The target is a BRA-2-like lectin from a percomorph fish, or possibly one domain of that protein. Its site centres on strands bearing Leu64 and Phe66, with Leu62 and Trp14 adding nonpolar surface. It also offers acidic groups: Glu15, Asp16 and Asp19 on a helix, and Asp70 and Asp106 in loops.

Target sequence: MTDELILIKENKTWEDALDHCRGHHHDLVTITNMDDQKRVQEEAKEASTGYVWMGLSYACTLDLWFWVSDEVVSYQNWALGGAMDDCDMSGAMETGGNHQWFKRNDAEKFNFICSKKKISHSP

The binder is an 88-residue miniprotein that meets this site with four strands, nearby loops and its third helix.

Starting sequence: GKEEEVIVADGDLIIELQTIRGKPHLLIAFGGVAVAPTITKENAREIKTRSAGLSTKDAVREILDVLKDVKTESAQKAKALLERVLAQ

Computed backbone of the complex, before any changes:
């Protein structure tokens, strides 16, 4: 079953974007495989900002990235070479080019994509 | 923003609460594996209260008890990882 994707063409910080999605009983989008990536990047093409926020957050003390949707990070599409500015970083997808993921400061304002996550996995 | 509170730091085991806009995430890293289940505010409060001042293994046992009825896939992975801590 495929999650419903909703592009929000409002410019919000990462935390405000998360609040928006969760206020509508969704979450910021999670990408766990190539099919997810393809679906999300099609939505991202319609954005009005150079990036869209995803549900990917950096846990600075642990030096790891996690999906706020509780999915394990496995599939990745990071652009090469990105520098970390500080601890307040989250994952964003480029809306043009190769639609790779970039580490962006939480305070930057972008459009974002919410999804109603598929919860059930085969037991 | 993002609020981080370390619950356990002992060797390669790190357990931390990260609260993002009021939603707690229990981040657990051990042996090169990391998981981050979302938990309720009540569970987060219980974890902080029940683990305070305990040895590493006793804190892990309390955390497992708090999580016993949390049924998400990530919570099941977290419980399995914590059981590995106890097995050492």
């Amino acid at each position: 079953m495929t999650d419903e994707l909703i592009l929000i063409k409002e410019n919000k910080t990462w935390e405000d974007a998360l609040d928006h999605c969760r206020g509508h009983h969704h979450d910021l989008v999670t990408i766990t495989n190539m099919d997810d990536q393809k679906r999300v990047q099609e939505e991202a093409k319609e954005a009005s900002t150079g990036y869209v926020w995803m549900g990917l957050s950096y846990a600075c003390t642990l030096d790891l990235w996690f999906w706020v949707s509780d999915e394990v990070v496995s599939y990745q599409n990071w652009a090469l070479g990105g520098a970390m500015d500080d601890c307040d970083m989250s994952g964003a997808m480029e809306t043009g080019g190769n639609h790779q993921w970039f580490k962006r400061n939480d305070a930057e304002k972008f459009n974002f994509i919410c999804s109603k996550k598929k919860i059930s996995h085969s037991p | 923003g993002k609020e981080e509170e370390v619950i356990v730091a002992d060797g390669d085991l790190i357990i931390e609460l990260q609260t993002i806009r009021g939603k707690p995430h229990l981040l657990i890293a051990f042996g090169g594996v990391a998981v981050a289940p979302t938990i309720t505010k009540e569970n987060a409060r219980e974890i902080k209260t029940r683990s305070a001042g305990l040895s590493t293994k006793d804190a892990v046992r309390e955390i497992l008890d708090v999580l016993k009825d949390v049924k998400t896939e990530s919570a099941q992975k977290a419980k399995a990882l914590l059981e590995r801590v106890l097995a050492q």

All structures and effects on binding described here come from computational prediction, not from experiment. Each design is compared with the parent sequence, meaning the best one up to that point.

## Design 1: positions 2 and 6

Mutating lysine 2 to histidine and valine 6 to methionine compromises predicted affinity. The binder's Lys2, in a loop, rests against target Trp14, pairs with Asp106 and hydrogen-bonds to Ser57, Ser90 and the Met89 backbone. Histidine, shorter and mostly neutral, loses this network. That probably outweighs the packing that Met6, on the first strand, gains against target Thr61.

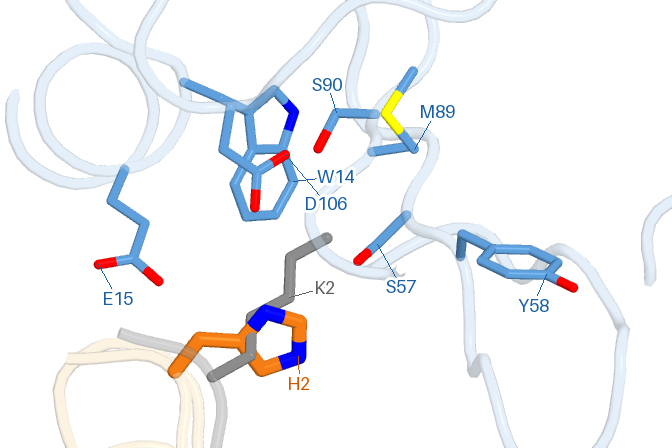
Lysine 2 to histidine, with the old side chain gray, the new one orange and target residues, including Trp14, Ser57, Ser90 and Asp106, blue. Here and below, any dashes link polar atoms that lie close in one sampled model; some don't hold up in repeat predictions, and the text doesn't count them.

## Design 2: positions 36 and 73

The model predicts that alanine 36 to glycine, with glutamate 73 to proline, leaves the interface about as strong. The binder's fourth strand loses a methyl contact with target Phe66, and its Leu27 leaves target Leu62, apparently at little cost. Position 73, in the third helix, is peripheral with either residue. Neither mutation is kept.

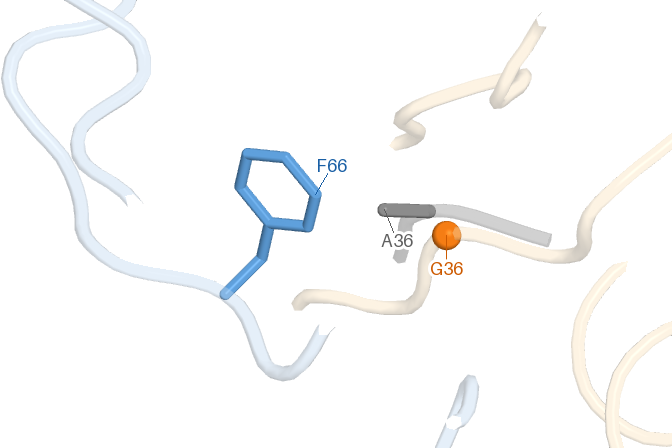
Alanine 36 to glycine, with target Phe66.

## Design 3: positions 21 and 36

Given arginine 21 to tyrosine and alanine 36 to valine, predicted binding drops. The binder's loop residue Arg21 forms salt bridges with target Glu15, Asp16 and Asp19, whereas tyrosine engages only Asp19. Val36 still meets target Phe66 and adds Asp70. Lost charge pairing is a plausible cause, although the two mutations are not separated.

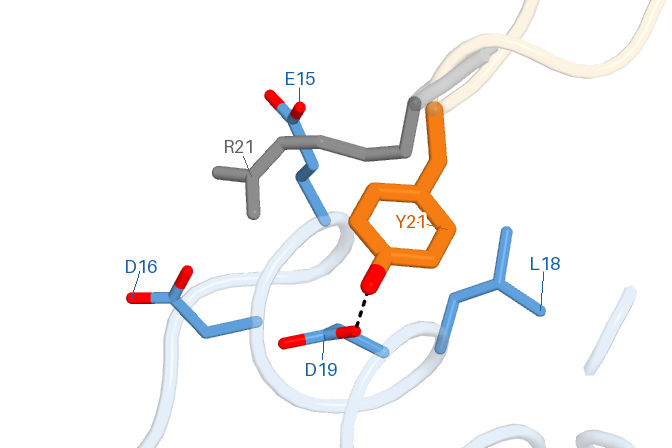
Arginine 21 to tyrosine, with target Glu15, Asp16, Leu18 and Asp19.

## Design 4: position 21

With arginine 21 to lysine alone, the interface is expected to be far worse than that of the parent sequence. The charge remains, yet the binder can no longer be placed reliably. In this sequence, arginine's broad guanidinium group may be needed to span the target's three carboxylates.

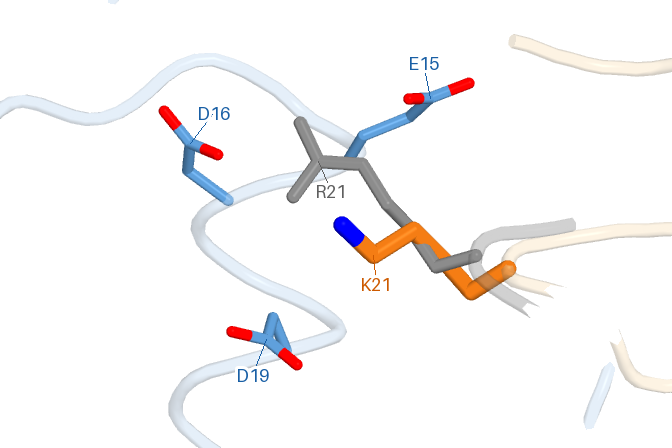
Arginine 21 to lysine, with target Glu15, Asp16 and Asp19.

## Design 5: positions 2 and 16

As for lysine 2 to leucine with glutamate 16 to tyrosine, this binder is predicted to bind far more loosely. No dependable arrangement emerges. Leucine cannot supply lysine's polar bonds, which suggests a cause, but tyrosine may also intrude where the second strand's Glu16 only grazes target Thr61 and Leu62.

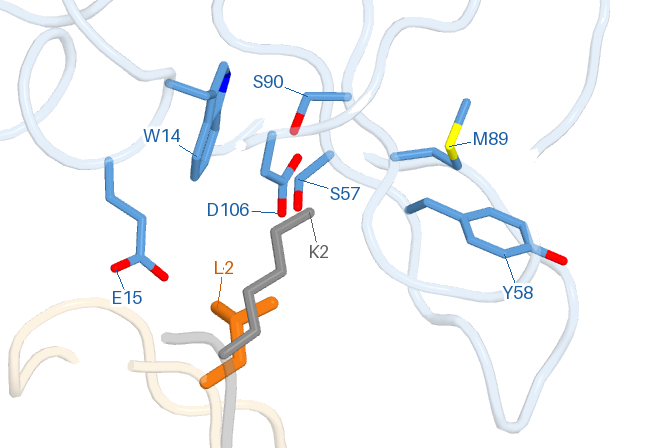
Lysine 2 to leucine, with target residues including Trp14, Ser57, Ser90 and Asp106.

## Design 6: positions 1 and 77

Mutating glycine 1 to phenylalanine and lysine 77 to leucine severely compromises predicted affinity. In the parent sequence, terminal Gly1 brushes target Glu15, and helical Lys77 lies against target Val72. Added bulk or lost charge could each suit this acidic site poorly, but the modelled complex is too uncertain to tell.

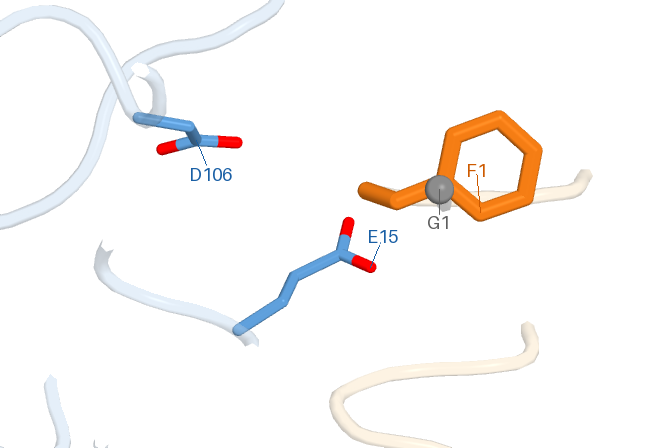
Glycine 1 to phenylalanine, overlaid on the parent's pose, with target Glu15 and Asp106.

## Design 7: positions 14 and 77

The model predicts that isoleucine 14 to lysine, with lysine 77 to arginine, greatly strengthens the interface. On the second strand, Lys14 preserves the packing against target Leu62. Arg77 retains target Val72 and adds a hydrogen bond to the Asp70 backbone, a role suited to its several donors. Elsewhere, binder Gln18 gains a bond to the target's Tyr58 backbone, and binder Ile20 and Leu27 extend their packing. Neither mutation can be credited alone, and both enter the parent sequence.

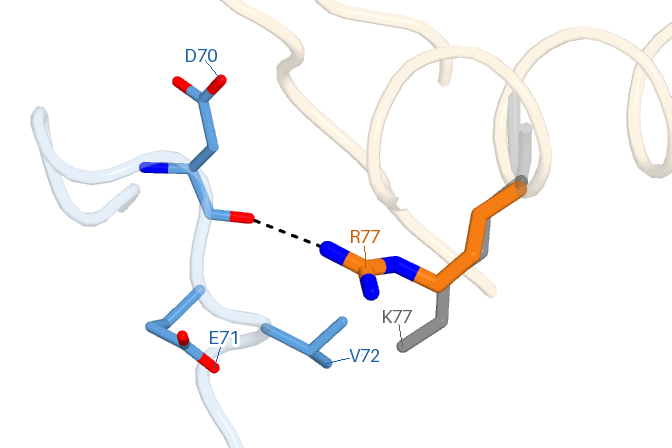
Lysine 77 to arginine, with target Asp70, Glu71 and Val72.

## Design 8: positions 27 and 36

Given leucine 27 to arginine and alanine 36 to arginine, predicted binding drops steeply. The binder's Leu27, on the third strand, covers target Leu62, Leu64 and Phe66, and its Ala36 also meets that phenylalanine. The variant has no reliable placement, probably because this nonpolar patch cannot accommodate two long, charged side chains.

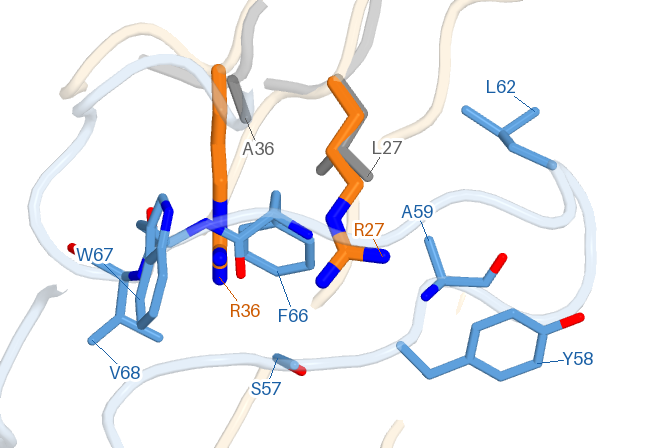
Leucine 27 and alanine 36 to arginine, overlaid on the parent's pose, with target residues including Leu62, Phe66 and Val68.

## Design 9: positions 16 and 77

With glutamate 16 to histidine and arginine 77 to phenylalanine, the interface is expected to be much poorer. His16 keeps contact with target Leu62 and adds a hydrogen bond to Thr61. Phe77 still lies against target Val72 but cannot bond to the Asp70 backbone, while binder Gln18 loses its bonds to target Ser57 and Tyr58. Extra packing elsewhere apparently fails to compensate.

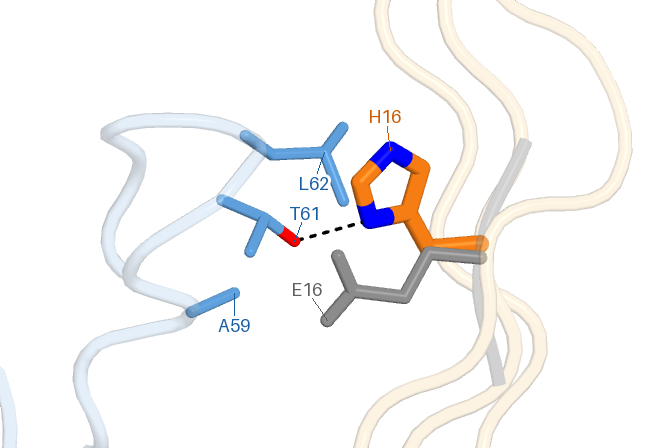
Glutamate 16 to histidine, with target Ala59, Thr61 and Leu62.

## Design 10: position 37

As for proline 37 to alanine, this binder is predicted to bind more tightly. Both residues only skim target Asp70, and binder Leu27 loses contact with target Leu64, so the contacts do not explain the gain. Removing proline may let the fourth strand adopt a more favorable shape. Ala37 joins the parent sequence.

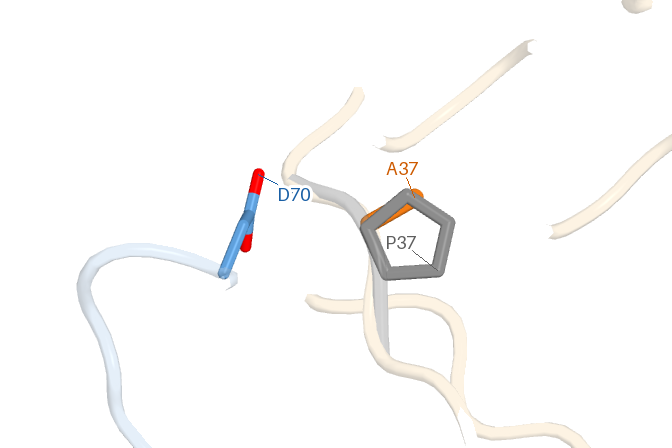
Proline 37 to alanine, with target Asp70.

## Design 11: positions 16 and 21

Mutating glutamate 16 to alanine and arginine 21 to lysine largely spares predicted affinity. Ala16 still reaches target Leu62. Lys21 lies against target Glu15 and Asp19 but keeps only the Asp16 salt bridge. The contrast with Design 4 suggests that context matters: the improved parent sequence, or removal of a negative charge, may cushion the change. Neither mutation is kept.

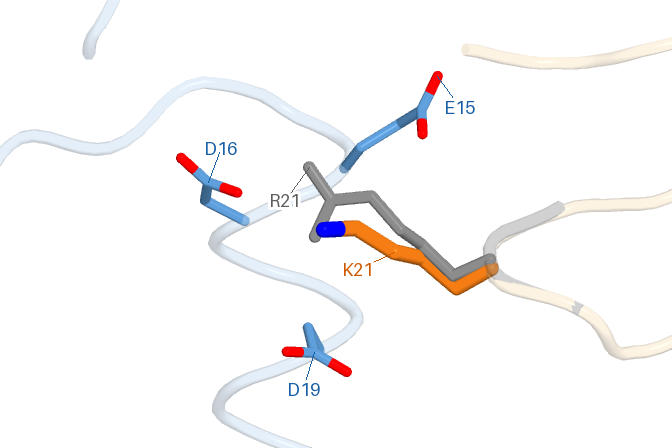
Arginine 21 to lysine, with target Glu15, Asp16 and Asp19.

## Design 12: position 25

The model predicts that histidine 25 to arginine leaves interface strength about level. This third-strand position trades packing against target Phe66 and Val68 for a salt bridge to Asp70 and a hydrogen bond to the Trp67 backbone. Binder Gln18 meanwhile loses its hydrogen bonds. Gains and losses seem to cancel, and His25 stays.

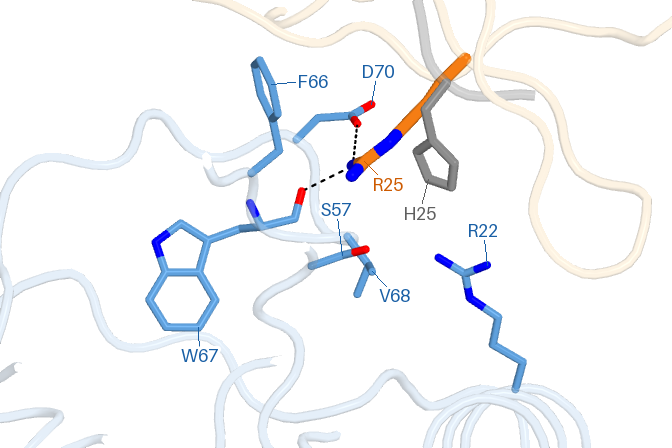
Histidine 25 to arginine, with target residues including Phe66, Trp67, Val68 and Asp70.

## Design 13: positions 27 and 37

Given leucine 27 to arginine and alanine 37 to glutamate, predicted binding falls sharply. The binder's placement becomes uncertain. Arginine would again bring charge to target Leu62 and Phe66, while glutamate could repel target Asp70. Either or both may be responsible.

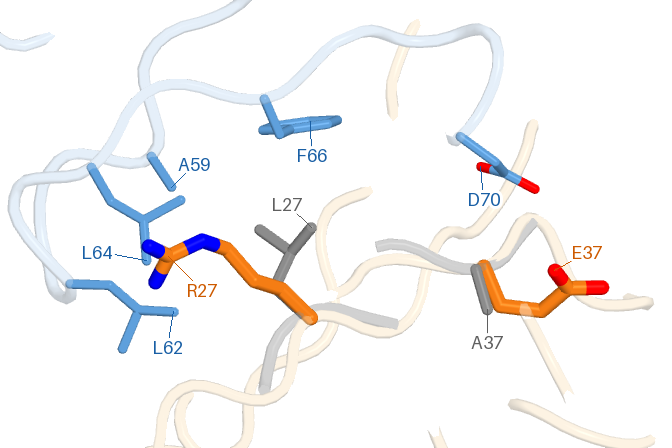
Leucine 27 to arginine and alanine 37 to glutamate, overlaid on the parent's pose, with target residues including Leu62, Phe66 and Asp70.

## Design 14: position 27

With leucine 27 to phenylalanine, the interface is expected to be worse than that of the parent sequence. The ring retains target Leu62 and Phe66 and adds Ala59, but binder His25 loses its own contact with target Phe66. Hydrophobicity alone seems insufficient, perhaps because the larger side chain crowds its neighbor.

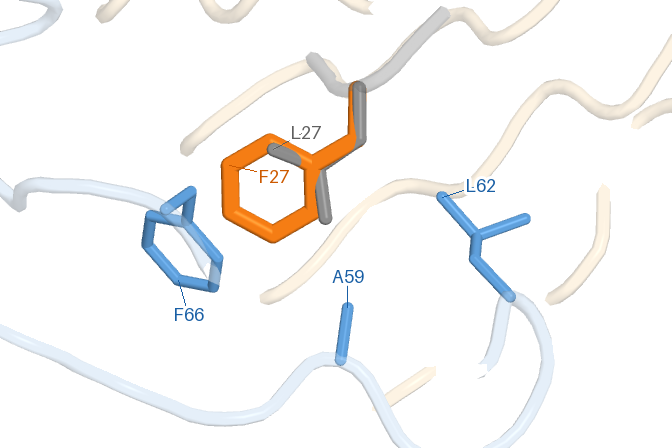
Leucine 27 to phenylalanine, with target Ala59, Leu62 and Phe66.

## Design 15: positions 21 and 34

As for arginine 21 to histidine with alanine 34 to leucine, this binder is predicted to bind more loosely. Leu34, on the fourth strand, makes fuller contact with target Leu64. His21 hydrogen-bonds to target Glu15 but forms no salt bridges. As with tyrosine, lost charge is a likely contributor.

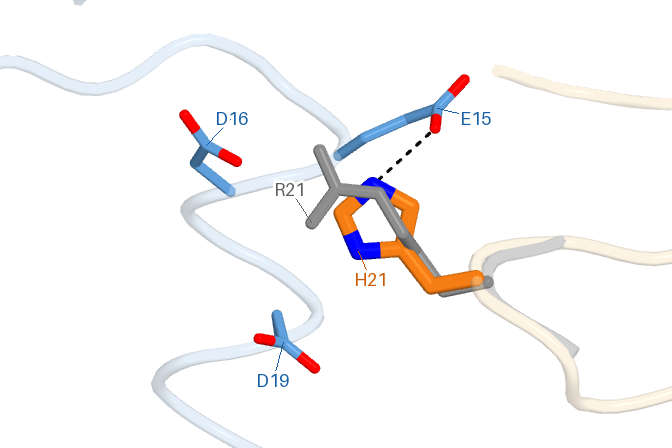
Arginine 21 to histidine, with target Glu15, Asp16 and Asp19.

## Design 16: position 18

The glutamine 18 to threonine mutation leaves predicted affinity about the same. From the second strand, glutamine bonds to target Ser57 and the Tyr58 backbone and rests on Phe66. The shorter threonine hardly reaches the target, so these contacts appear dispensable. The parent sequence is unchanged.

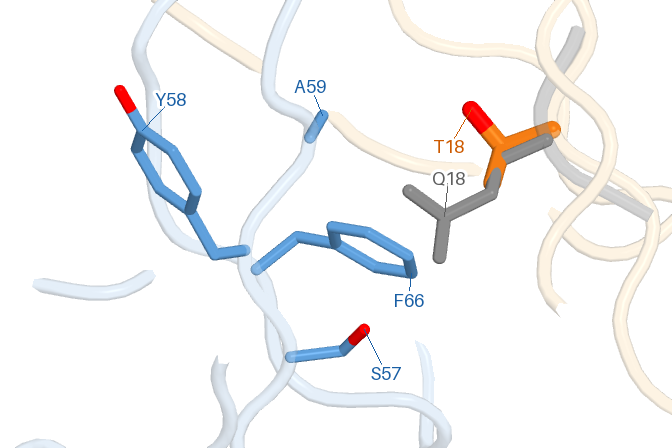
Glutamine 18 to threonine, with target Ser57, Tyr58, Ala59 and Phe66.

## What the predictions favor

Design 10 is the best overall. It carries isoleucine 14 to lysine, proline 37 to alanine and lysine 77 to arginine, ranks far above the starting sequence, and has a confidently predicted interface.

Final sequence: GKEEEVIVADGDLKIELQTIRGKPHLLIAFGGVAVAATITKENAREIKTRSAGLSTKDAVREILDVLKDVKTESAQRAKALLERVLAQ

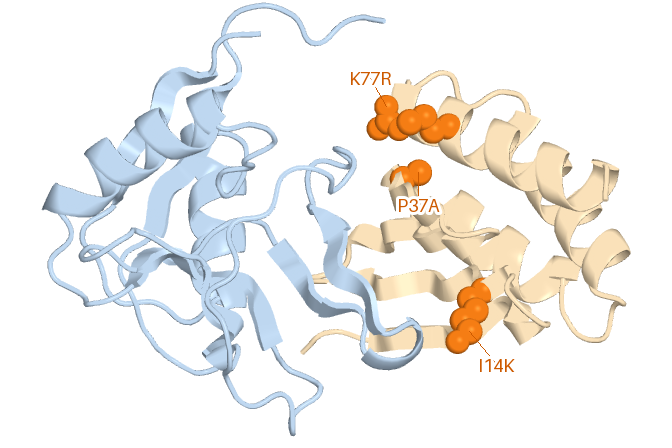
The final complex, with the target pale blue, the binder pale orange and side chains that differ from the start as orange spheres.

The predictions favor a binder that combines modest nonpolar packing with well-placed positive charges. Its Leu27 covers target Leu62 and Phe66, supported by its own His25 and a small residue at 36. Lys2 engages target Asp106 and nearby serines, Arg21 spans the target's acidic helix, and Arg77 bonds to the target's Asp70 backbone, although its benefit is seen only together with Lys14. Alanine is preferred to proline at 37. Binder Glu4, Thr38 and Ser74 add hydrogen bonds and Ile20 adds packing, but these positions are not varied.

Binder positions 18 and 25 tolerate threonine and arginine, respectively, whereas lysine at 21 is tolerated in only one of two settings. The predictions disfavor phenylalanine at 27. On the evidence of paired mutations, they also disfavor arginine at 27 and the loss of positive charge at 2, 21 or 77.